# Mutating a minibinder against a THAP4-like β-barrel

Target, a THAP4-like heme-binding β-barrel domain-containing protein from Acidithrix: MENGAVIEAVCGRFVGRGSGTYPTIADFEYNEITIFSLSKKGFIKYSQGTTSIGDDTPMHQEMGYLRLGADQSVEFLVVQPTGLTEVSVGSVAILGDGSVEISSGCVPMSSPSAKAVRRIERKFTFDSLGLAYWISMATNDVFLSHHLSGVLTRKVSVN

Starting binder, 88 residues: DDDDDEDDEEELLTIMRFSGRGDPGAFDVLFLVFRDLKAKLAKKYGFDPSSSDEDEALLKFMKKFSKKHGLDFPKLKKRFKEWRRRRR

The two are predicted to dock like this:
Amino acid sequence: MENGAVIEAVCGRFVGRGSGTYPTIADFEYNEITIFSLSKKGFIKYSQGTTSIGDDTPMHQEMGYLRLGADQSVEFLVVQPTGLTEVSVGSVAILGDGSVEISSGCVPMSSPSAKAVRRIERKFTFDSLGLAYWISMATNDVFLSHHLSGVLTRKVSVN
Amino acid sequence: DDDDDEDDEEELLTIMRFSGRGDPGAFDVLFLVFRDLKAKLAKKYGFDPSSSDEDEALLKFMKKFSKKHGLDFPKLKKRFKEWRRRRR
Repeated sequence: MENGAVIEAVCGRFVGRGSGTYPTIADFEYNEITIFSLSKKGFIKYSQGTTSIGDDTPMHQEMGYLRLGADQSVEFLVVQPTGLTEVSVGSVAILGDGSVEISSGCVPMSSPSAKAVRRIERKFTFDSLGLAYWISMATNDVFLSHHLSGVLTRKVSVN
Repeated sequence: DDDDDEDDEEELLTIMRFSGRGDPGAFDVLFLVFRDLKAKLAKKYGFDPSSSDEDEALLKFMKKFSKKHGLDFPKLKKRFKEWRRRRR
């Protein structure tokens, strides 16, 4: 696996819309900005923030790091303000059309006051135009089910 | 106004590309944006925004948008039917 090609596809500023669903809550929609940026030391920083459509009220934010390993392995470390910490393991592939797909999952750790989440799975697909994602979640009461999806357009940060 | 139209086209193009690739959830986002922009898109691309058949309206839009931007509409239509079957 050529990590340079993966870094080029993954790193960027992505802006667009997403939607959420789950058996125990009403469906919802949001605006999103997601950034993957390469540090001078070679690690990839991740940040994500969402706002409500209509009034731009802040909804969710999270941050972390994407680690590219040998043999197409990845680790995705994420901290959520809901009290969850993810240490997800997965893989990266360059698909036939040149897009880059990253899949990962974990049983997150919960802070004492957080609602328990039994599993989070994430799939990210990057290409020259943007990023699409699909996130699934399991809880004590709900088997692994789709929770979040979005399509974000790659933006030029500075001209 | 003109800048908003260009941003809308860029967003729709991105969503349509992922939809044609078969990425899960892409058509859900397409419908969100289509419903939000329906009146503007109906005027620009020429379809009936008051049609009770939302799938037909979307397919007409997708066909015209695909022609303008050089997208593979037969492939998009196939992906749409697969997506709708899962929703039914």

The site lies mainly on the target's strands. Binder helix 1 covers the region around target Asp127, Leu129, Val151 and Thr153, while helix 2 runs past target Arg17, Glu29 and Gly150. Each chain has an Arg17.

All structures and outcomes here are computed, not measured. Each round mutates the best design so far, called the reference.

## Round 1: F18Y/L32K

Problem: What follows from adding a hydroxyl in helix 1 and a charge in helix 2?

Solution: Predicted binding is greatly reduced, and no reliable complex emerges. In the reference, binder Phe18 rests on target Thr125, Asp127, Gly130, Leu131, Ala132 and Val151, while binder Leu32 meets target Glu29. Either polar replacement may disturb this packing.

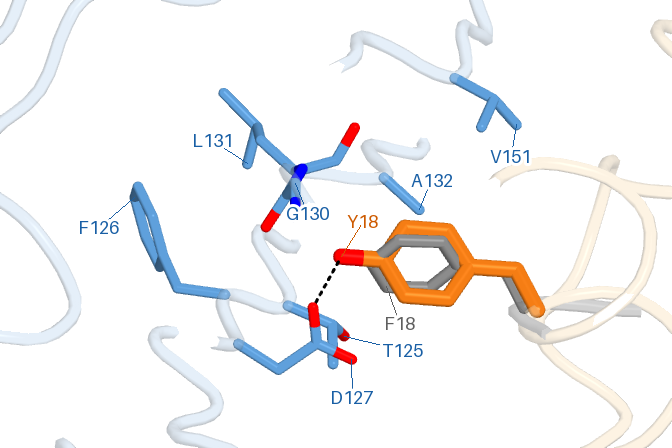
F18Y beside target Thr125, Asp127, Ala132 and Val151, with the old side chain gray, the new one orange and target residues blue. Each close-up shows one of several predicted models, with close polar atoms joined by dashes; a bond that most other predictions lack is treated as absent in the text.

## Round 2: E10S/I15Y

Problem: How does helix 1 take a small serine and a bulky tyrosine?

Solution: The variant badly underperforms in silico, with no dependable pose. Serine cannot reproduce binder Glu10's salt bridge to target Lys155, and tyrosine may crowd target Val151, where binder Ile15 packs. Either could be responsible.

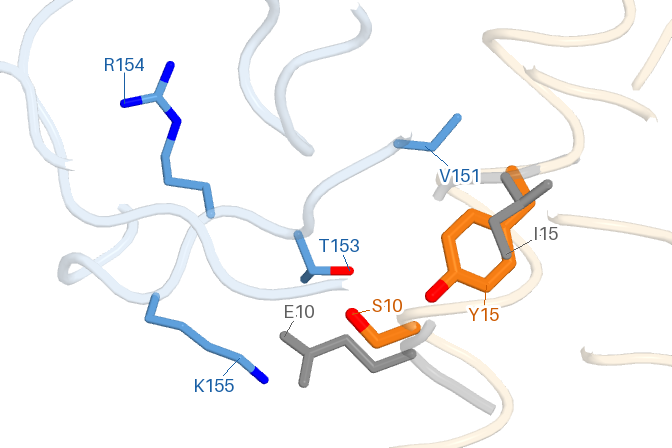
E10S/I15Y near target Val151, Thr153 and Lys155.

## Round 3: E11D/V33I

Problem: What do conservative mutations in helices 1 and 2 do?

Solution: They sharply reduce predicted binding and leave the binder's placement uncertain. In the reference, binder Glu11 forms a salt bridge with target Arg17, and binder Val33 packs against that same arginine. Aspartate may fall short, or isoleucine may take too much room.

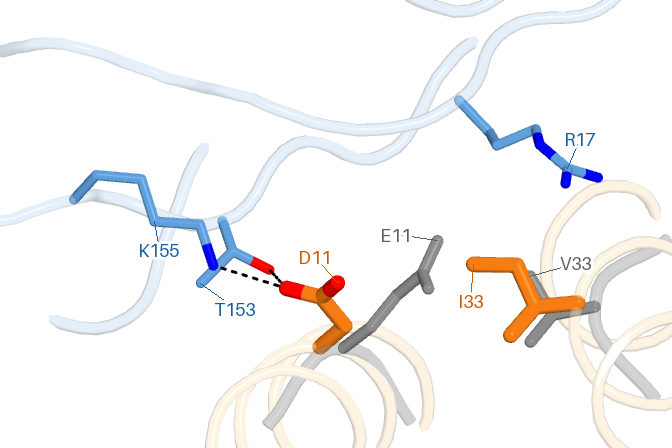
E11D/V33I with target Arg17, Thr153 and Lys155.

## Round 4: E11F/I15K

Problem: Helix 1 trades an acid for a ring and a hydrophobic residue for a base. What happens?

Solution: Predicted binding falls steeply, without a credible docked structure. Binder position 11 can no longer pair its charge with target Arg17, and lysine replaces the isoleucine that covers target Val151. Both plausibly hurt.

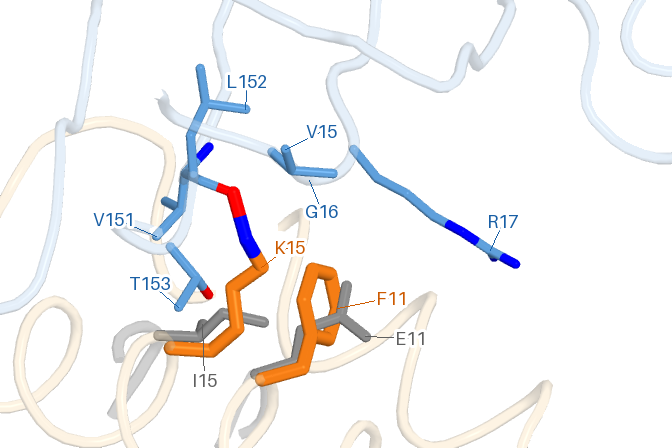
E11F/I15K beside target Gly16, Arg17 and Val151.

## Round 5: D7F/F18W

Problem: How does helix 1 fare with more aromatic bulk?

Solution: It underperforms by a wide margin in silico, and the pose is unresolved. Tryptophan may be too large for binder Phe18's seat near target Gly130 and Ala132. However, binder Asp7, which grazes target Lys155, also loses its charge, so the cause is ambiguous.

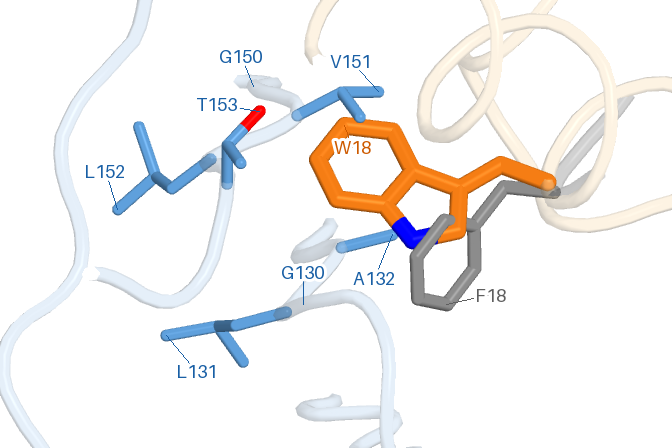
F18W, laid onto the earlier design's pose, near target Gly130, Ala132 and Val151.

## Round 6: F18L/D36N

Problem: What comes of a smaller hydrophobic residue in helix 1 and an amide in helix 2?

Solution: Predicted binding is much reduced, with no trustworthy complex. Leucine may cover less of the target than binder Phe18 does, and neutral asparagine cannot keep binder Asp36's salt bridge to target Arg17.

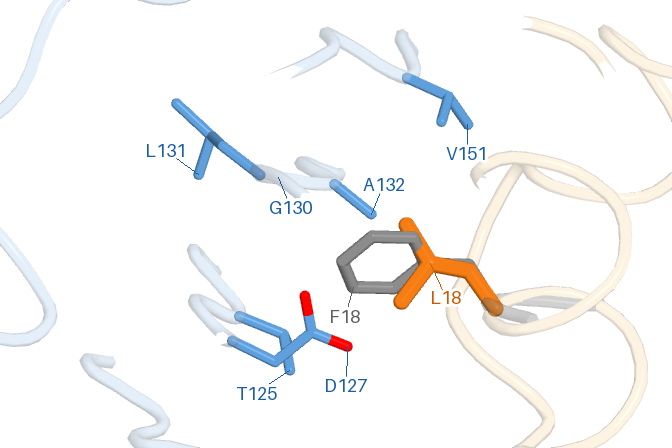
F18L, laid onto the earlier design's pose, with target Thr125, Asp127, Ala132 and Val151.

## Round 7: D36Q

Problem: What does glutamine alone do at this helix 2 position?

Solution: It reduces predicted binding. Binder Gln36 still reaches target Arg17, but a hydrogen bond replaces the salt bridge. This single mutation suggests that the negative charge itself matters. The starting design remains the reference.

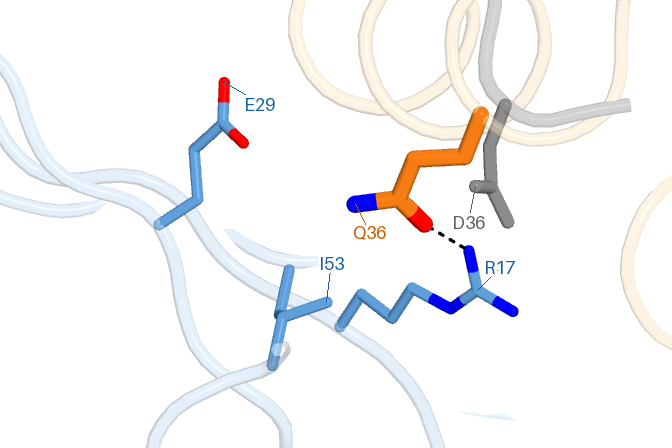
D36Q near target Arg17, Glu29 and Ile53.

## Round 8: L32V

Problem: What is the effect of shortening this helix 2 side chain?

Solution: Predicted binding is improved, and L32V is carried forward. Binder Leu32 packs on target Glu29, whereas Val32 meets both Glu29 and target Arg17. Binder Val29 also gains contact with target Ser149. The compact, branched side chain may let the helix settle more snugly against the strands.

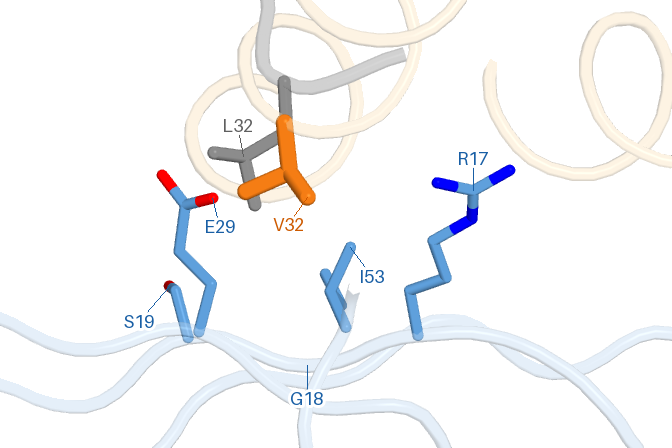
L32V among target Arg17, Ser19, Glu29 and Ile53.

## Round 9: E11F/R87E

Problem: How does a ring in helix 1 combine with a charge reversal in helix 4?

Solution: The pair underperforms the reference in silico. Binder Phe11 lies against target Gly16, Arg17 and Val151, but the salt bridge to Arg17 is gone. Binder Asp23 and Asp28 gain hydrogen bonds to target Thr125 and Ser149, respectively. Binder position 87 has no lasting target contact either way, so the lost bridge is the likelier cause, though it is not isolated.

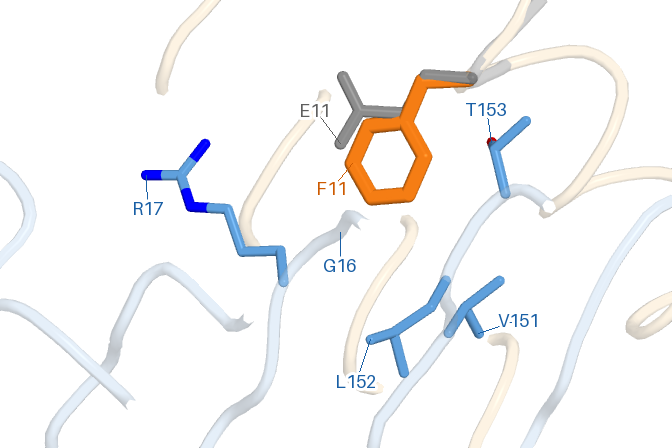
E11F against target Gly16, Arg17 and Val151.

## Round 10: F18L/R21L

Problem: What happens with two new leucines in helix 1?

Solution: Predicted binding drops drastically, and no convincing pose is found. Besides giving up the Phe18 ring, the binder loses Arg21, which bridges to target Asp97 and Asp127 in the reference. Leucine offers these acids no countercharge, but either mutation could explain the result.

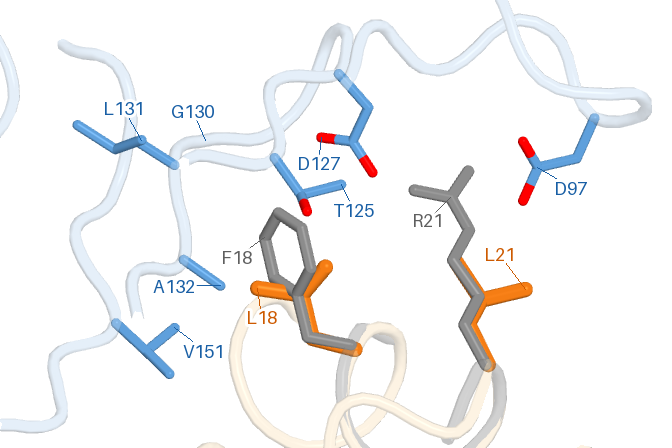
F18L/R21L, laid onto the earlier design's pose, near target Asp97, Asp127 and Ala132.

## Round 11: D28Y/V33Q

Problem: How does helix 2 respond to tyrosine and glutamine?

Solution: The design greatly underperforms in silico and has no well-defined placement. Binder Asp28 only skims target Ser19, Trp134, His146 and Ser149, yet there may be no room for a ring. Glutamine could also spoil binder Val33's fit against target Arg17.

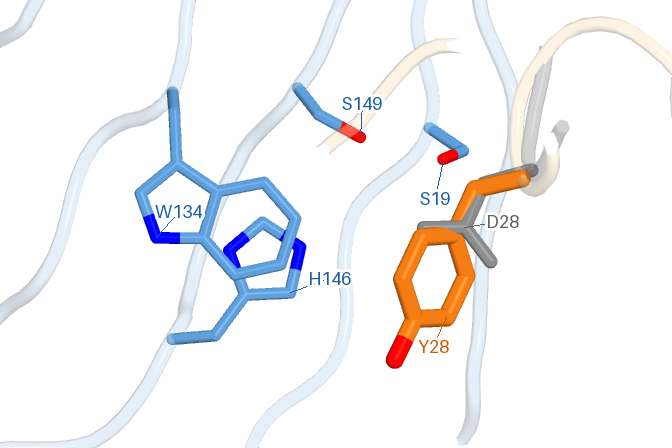
D28Y with target Ser19, Trp134, His146 and Ser149.

## Round 12: D8L/R86A

Problem: What results from removing charges in helices 1 and 4?

Solution: Predicted binding is improved, so both mutations join L32V in the reference. Neither position touches the target consistently, before or after. Elsewhere, binder Asp28 gains packing and a hydrogen bond with target Ser149, while binder Phe18 loses contact with target Val151. Leucine and alanine both favor helices, so an indirect effect is plausible, but neither can be credited alone.

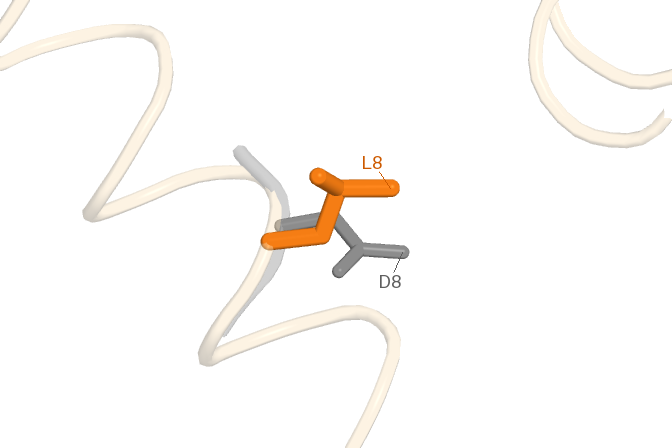
D8L, with no target residue close enough to be drawn.

## Round 13: D7L

Problem: What does the same substitution do one residue earlier in helix 1?

Solution: Here predicted binding is strongly reduced. Binder residue 7 only brushes target Lys155 as either aspartate or leucine. Binder Phe18 regains target Val151, and binder Asp28 stops packing on target Ser149. These small shifts do not explain so large a loss, although the acid may help through longer-range attraction to the lysine.

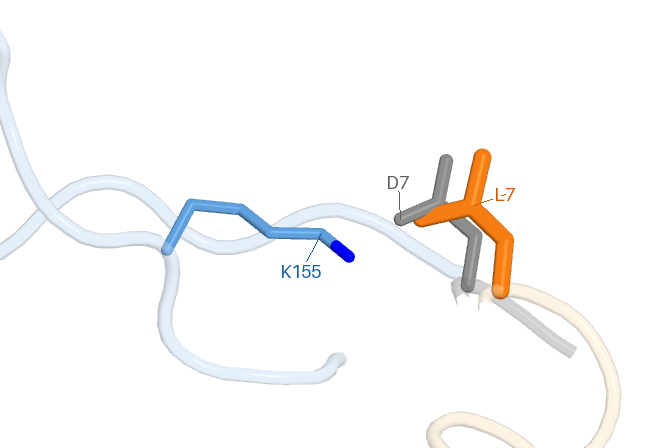
D7L near target Lys155.

## Round 14: K60D

Problem: What does reversing a charge in helix 3 do?

Solution: Predicted binding is essentially unchanged, and the reference stays. Neither lysine nor aspartate at binder position 60 holds a contact with the target, which fits the neutral result.

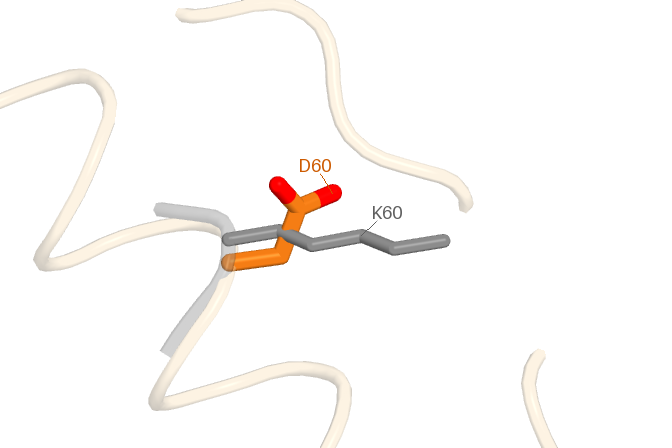
K60D, with no target residue within drawing range.

## Round 15: T14V

Problem: What happens when a hydroxyl in helix 1 becomes a methyl group?

Solution: The variant performs about as well as the reference in silico and is not kept. Binder Val14 preserves threonine's packing on target Leu129 and Thr153 but loses the hydrogen bond to Thr153. Binder Phe18 again touches target Val151. Shape seems to matter more here than the hydroxyl.

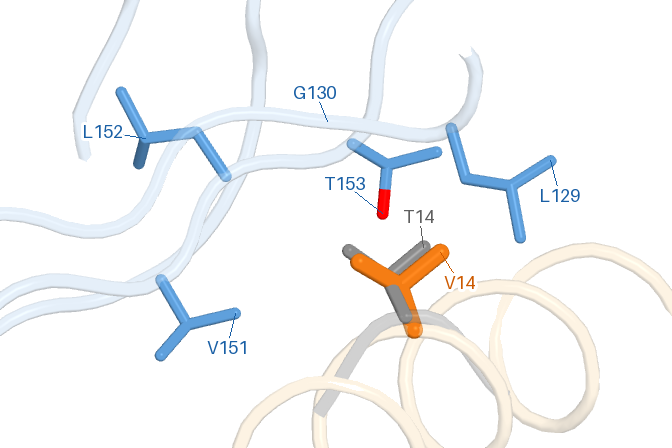
T14V beside target Leu129 and Thr153.

## Round 16: R21A/D23Y

Problem: How do alanine in helix 1 and tyrosine in the following loop fare?

Solution: Together they reduce predicted binding severely. Binder Ala21 loses arginine's salt bridge to target Asp97, while binder Tyr23 packs on target Thr125, which aspartate only grazes. Binder Phe18 recovers target Val151, but binder Asp28 and Val29 lose their hold on target Ser149. The missing bridge, a ring that nudges helix 2, or both may be responsible.

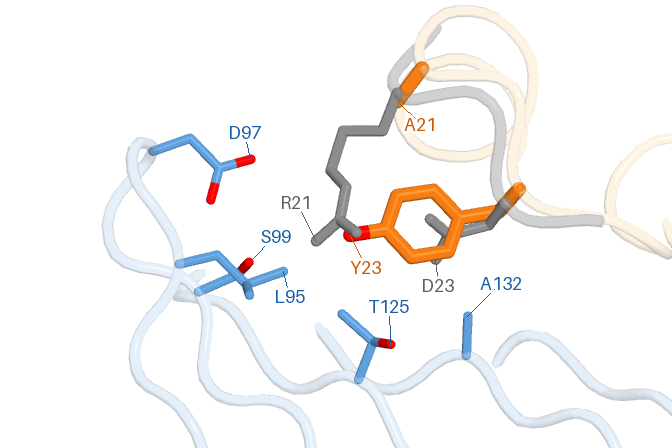
R21A/D23Y near target Asp97, Ser99, Thr125 and Ala132.

## Round 17: G25S/V29I

Problem: What follows from slightly enlarging two helix 2 residues?

Solution: Predicted binding is about the same, so neither mutation is kept. Binder Ser25 forms hydrogen bonds to target Ser149 and the target Tyr133 backbone, which glycine does not. Binder Ile29 retains valine's packing on target Arg17, Ser149, Gly150 and Val151 and adds Gly18. The cost of burying polar groups or fitting extra bulk may offset these contacts.

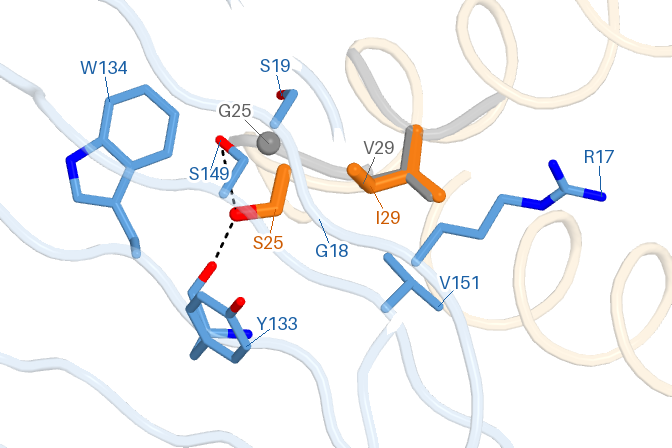
G25S/V29I with target Arg17, Gly18, Tyr133, Ser149 and Val151.

## The final design

The best design carries D8L/L32V/R86A. It far outperforms the starting binder in silico, and its interface is predicted with confidence.

Final sequence: DDDDDEDLEEELLTIMRFSGRGDPGAFDVLFVVFRDLKAKLAKKYGFDPSSSDEDEALLKFMKKFSKKHGLDFPKLKKRFKEWRRARR

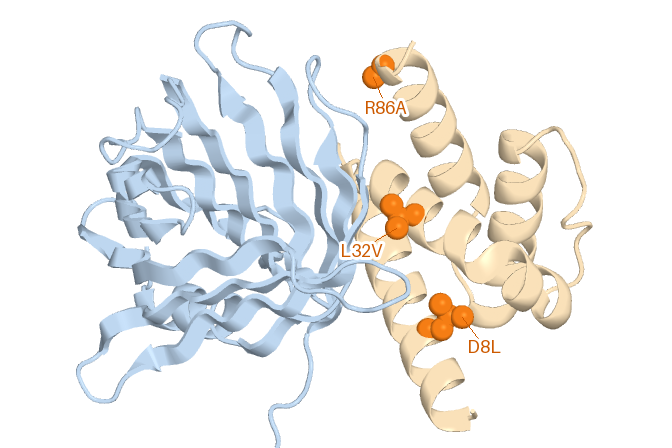
The final complex, with the target pale blue, the binder pale orange and the side chains that differ from the start as orange spheres.

## What this target wants

The predictions favor acids at binder positions 11 and 36 and compact hydrophobic residues at 29, 32 and 33, all around target Arg17. Single mutations directly support Asp36 and Val32. Binder Glu10, Arg17 and Arg21 complement target Lys155, Asp127 and Asp97, respectively.

The modelled packing relies on binder Phe18 over target Gly130 to Ala132, Ile15 on target Val151 and Pro24 on target Trp134, with binder Asp28 bonding to target Ser149. Every variant replacing binder Ile15, Phe18 or Val33 loses its reliable pose, though each carries a second mutation. Binder position 14 accepts threonine or valine, and away from the interface Leu8 and Ala86 are favored as a pair.

The predictions argue against trading salt bridges for bulk, and against replacing binder Asp7 with a hydrophobic residue despite its slight contact. Extra contacts alone do not guarantee better predicted binding.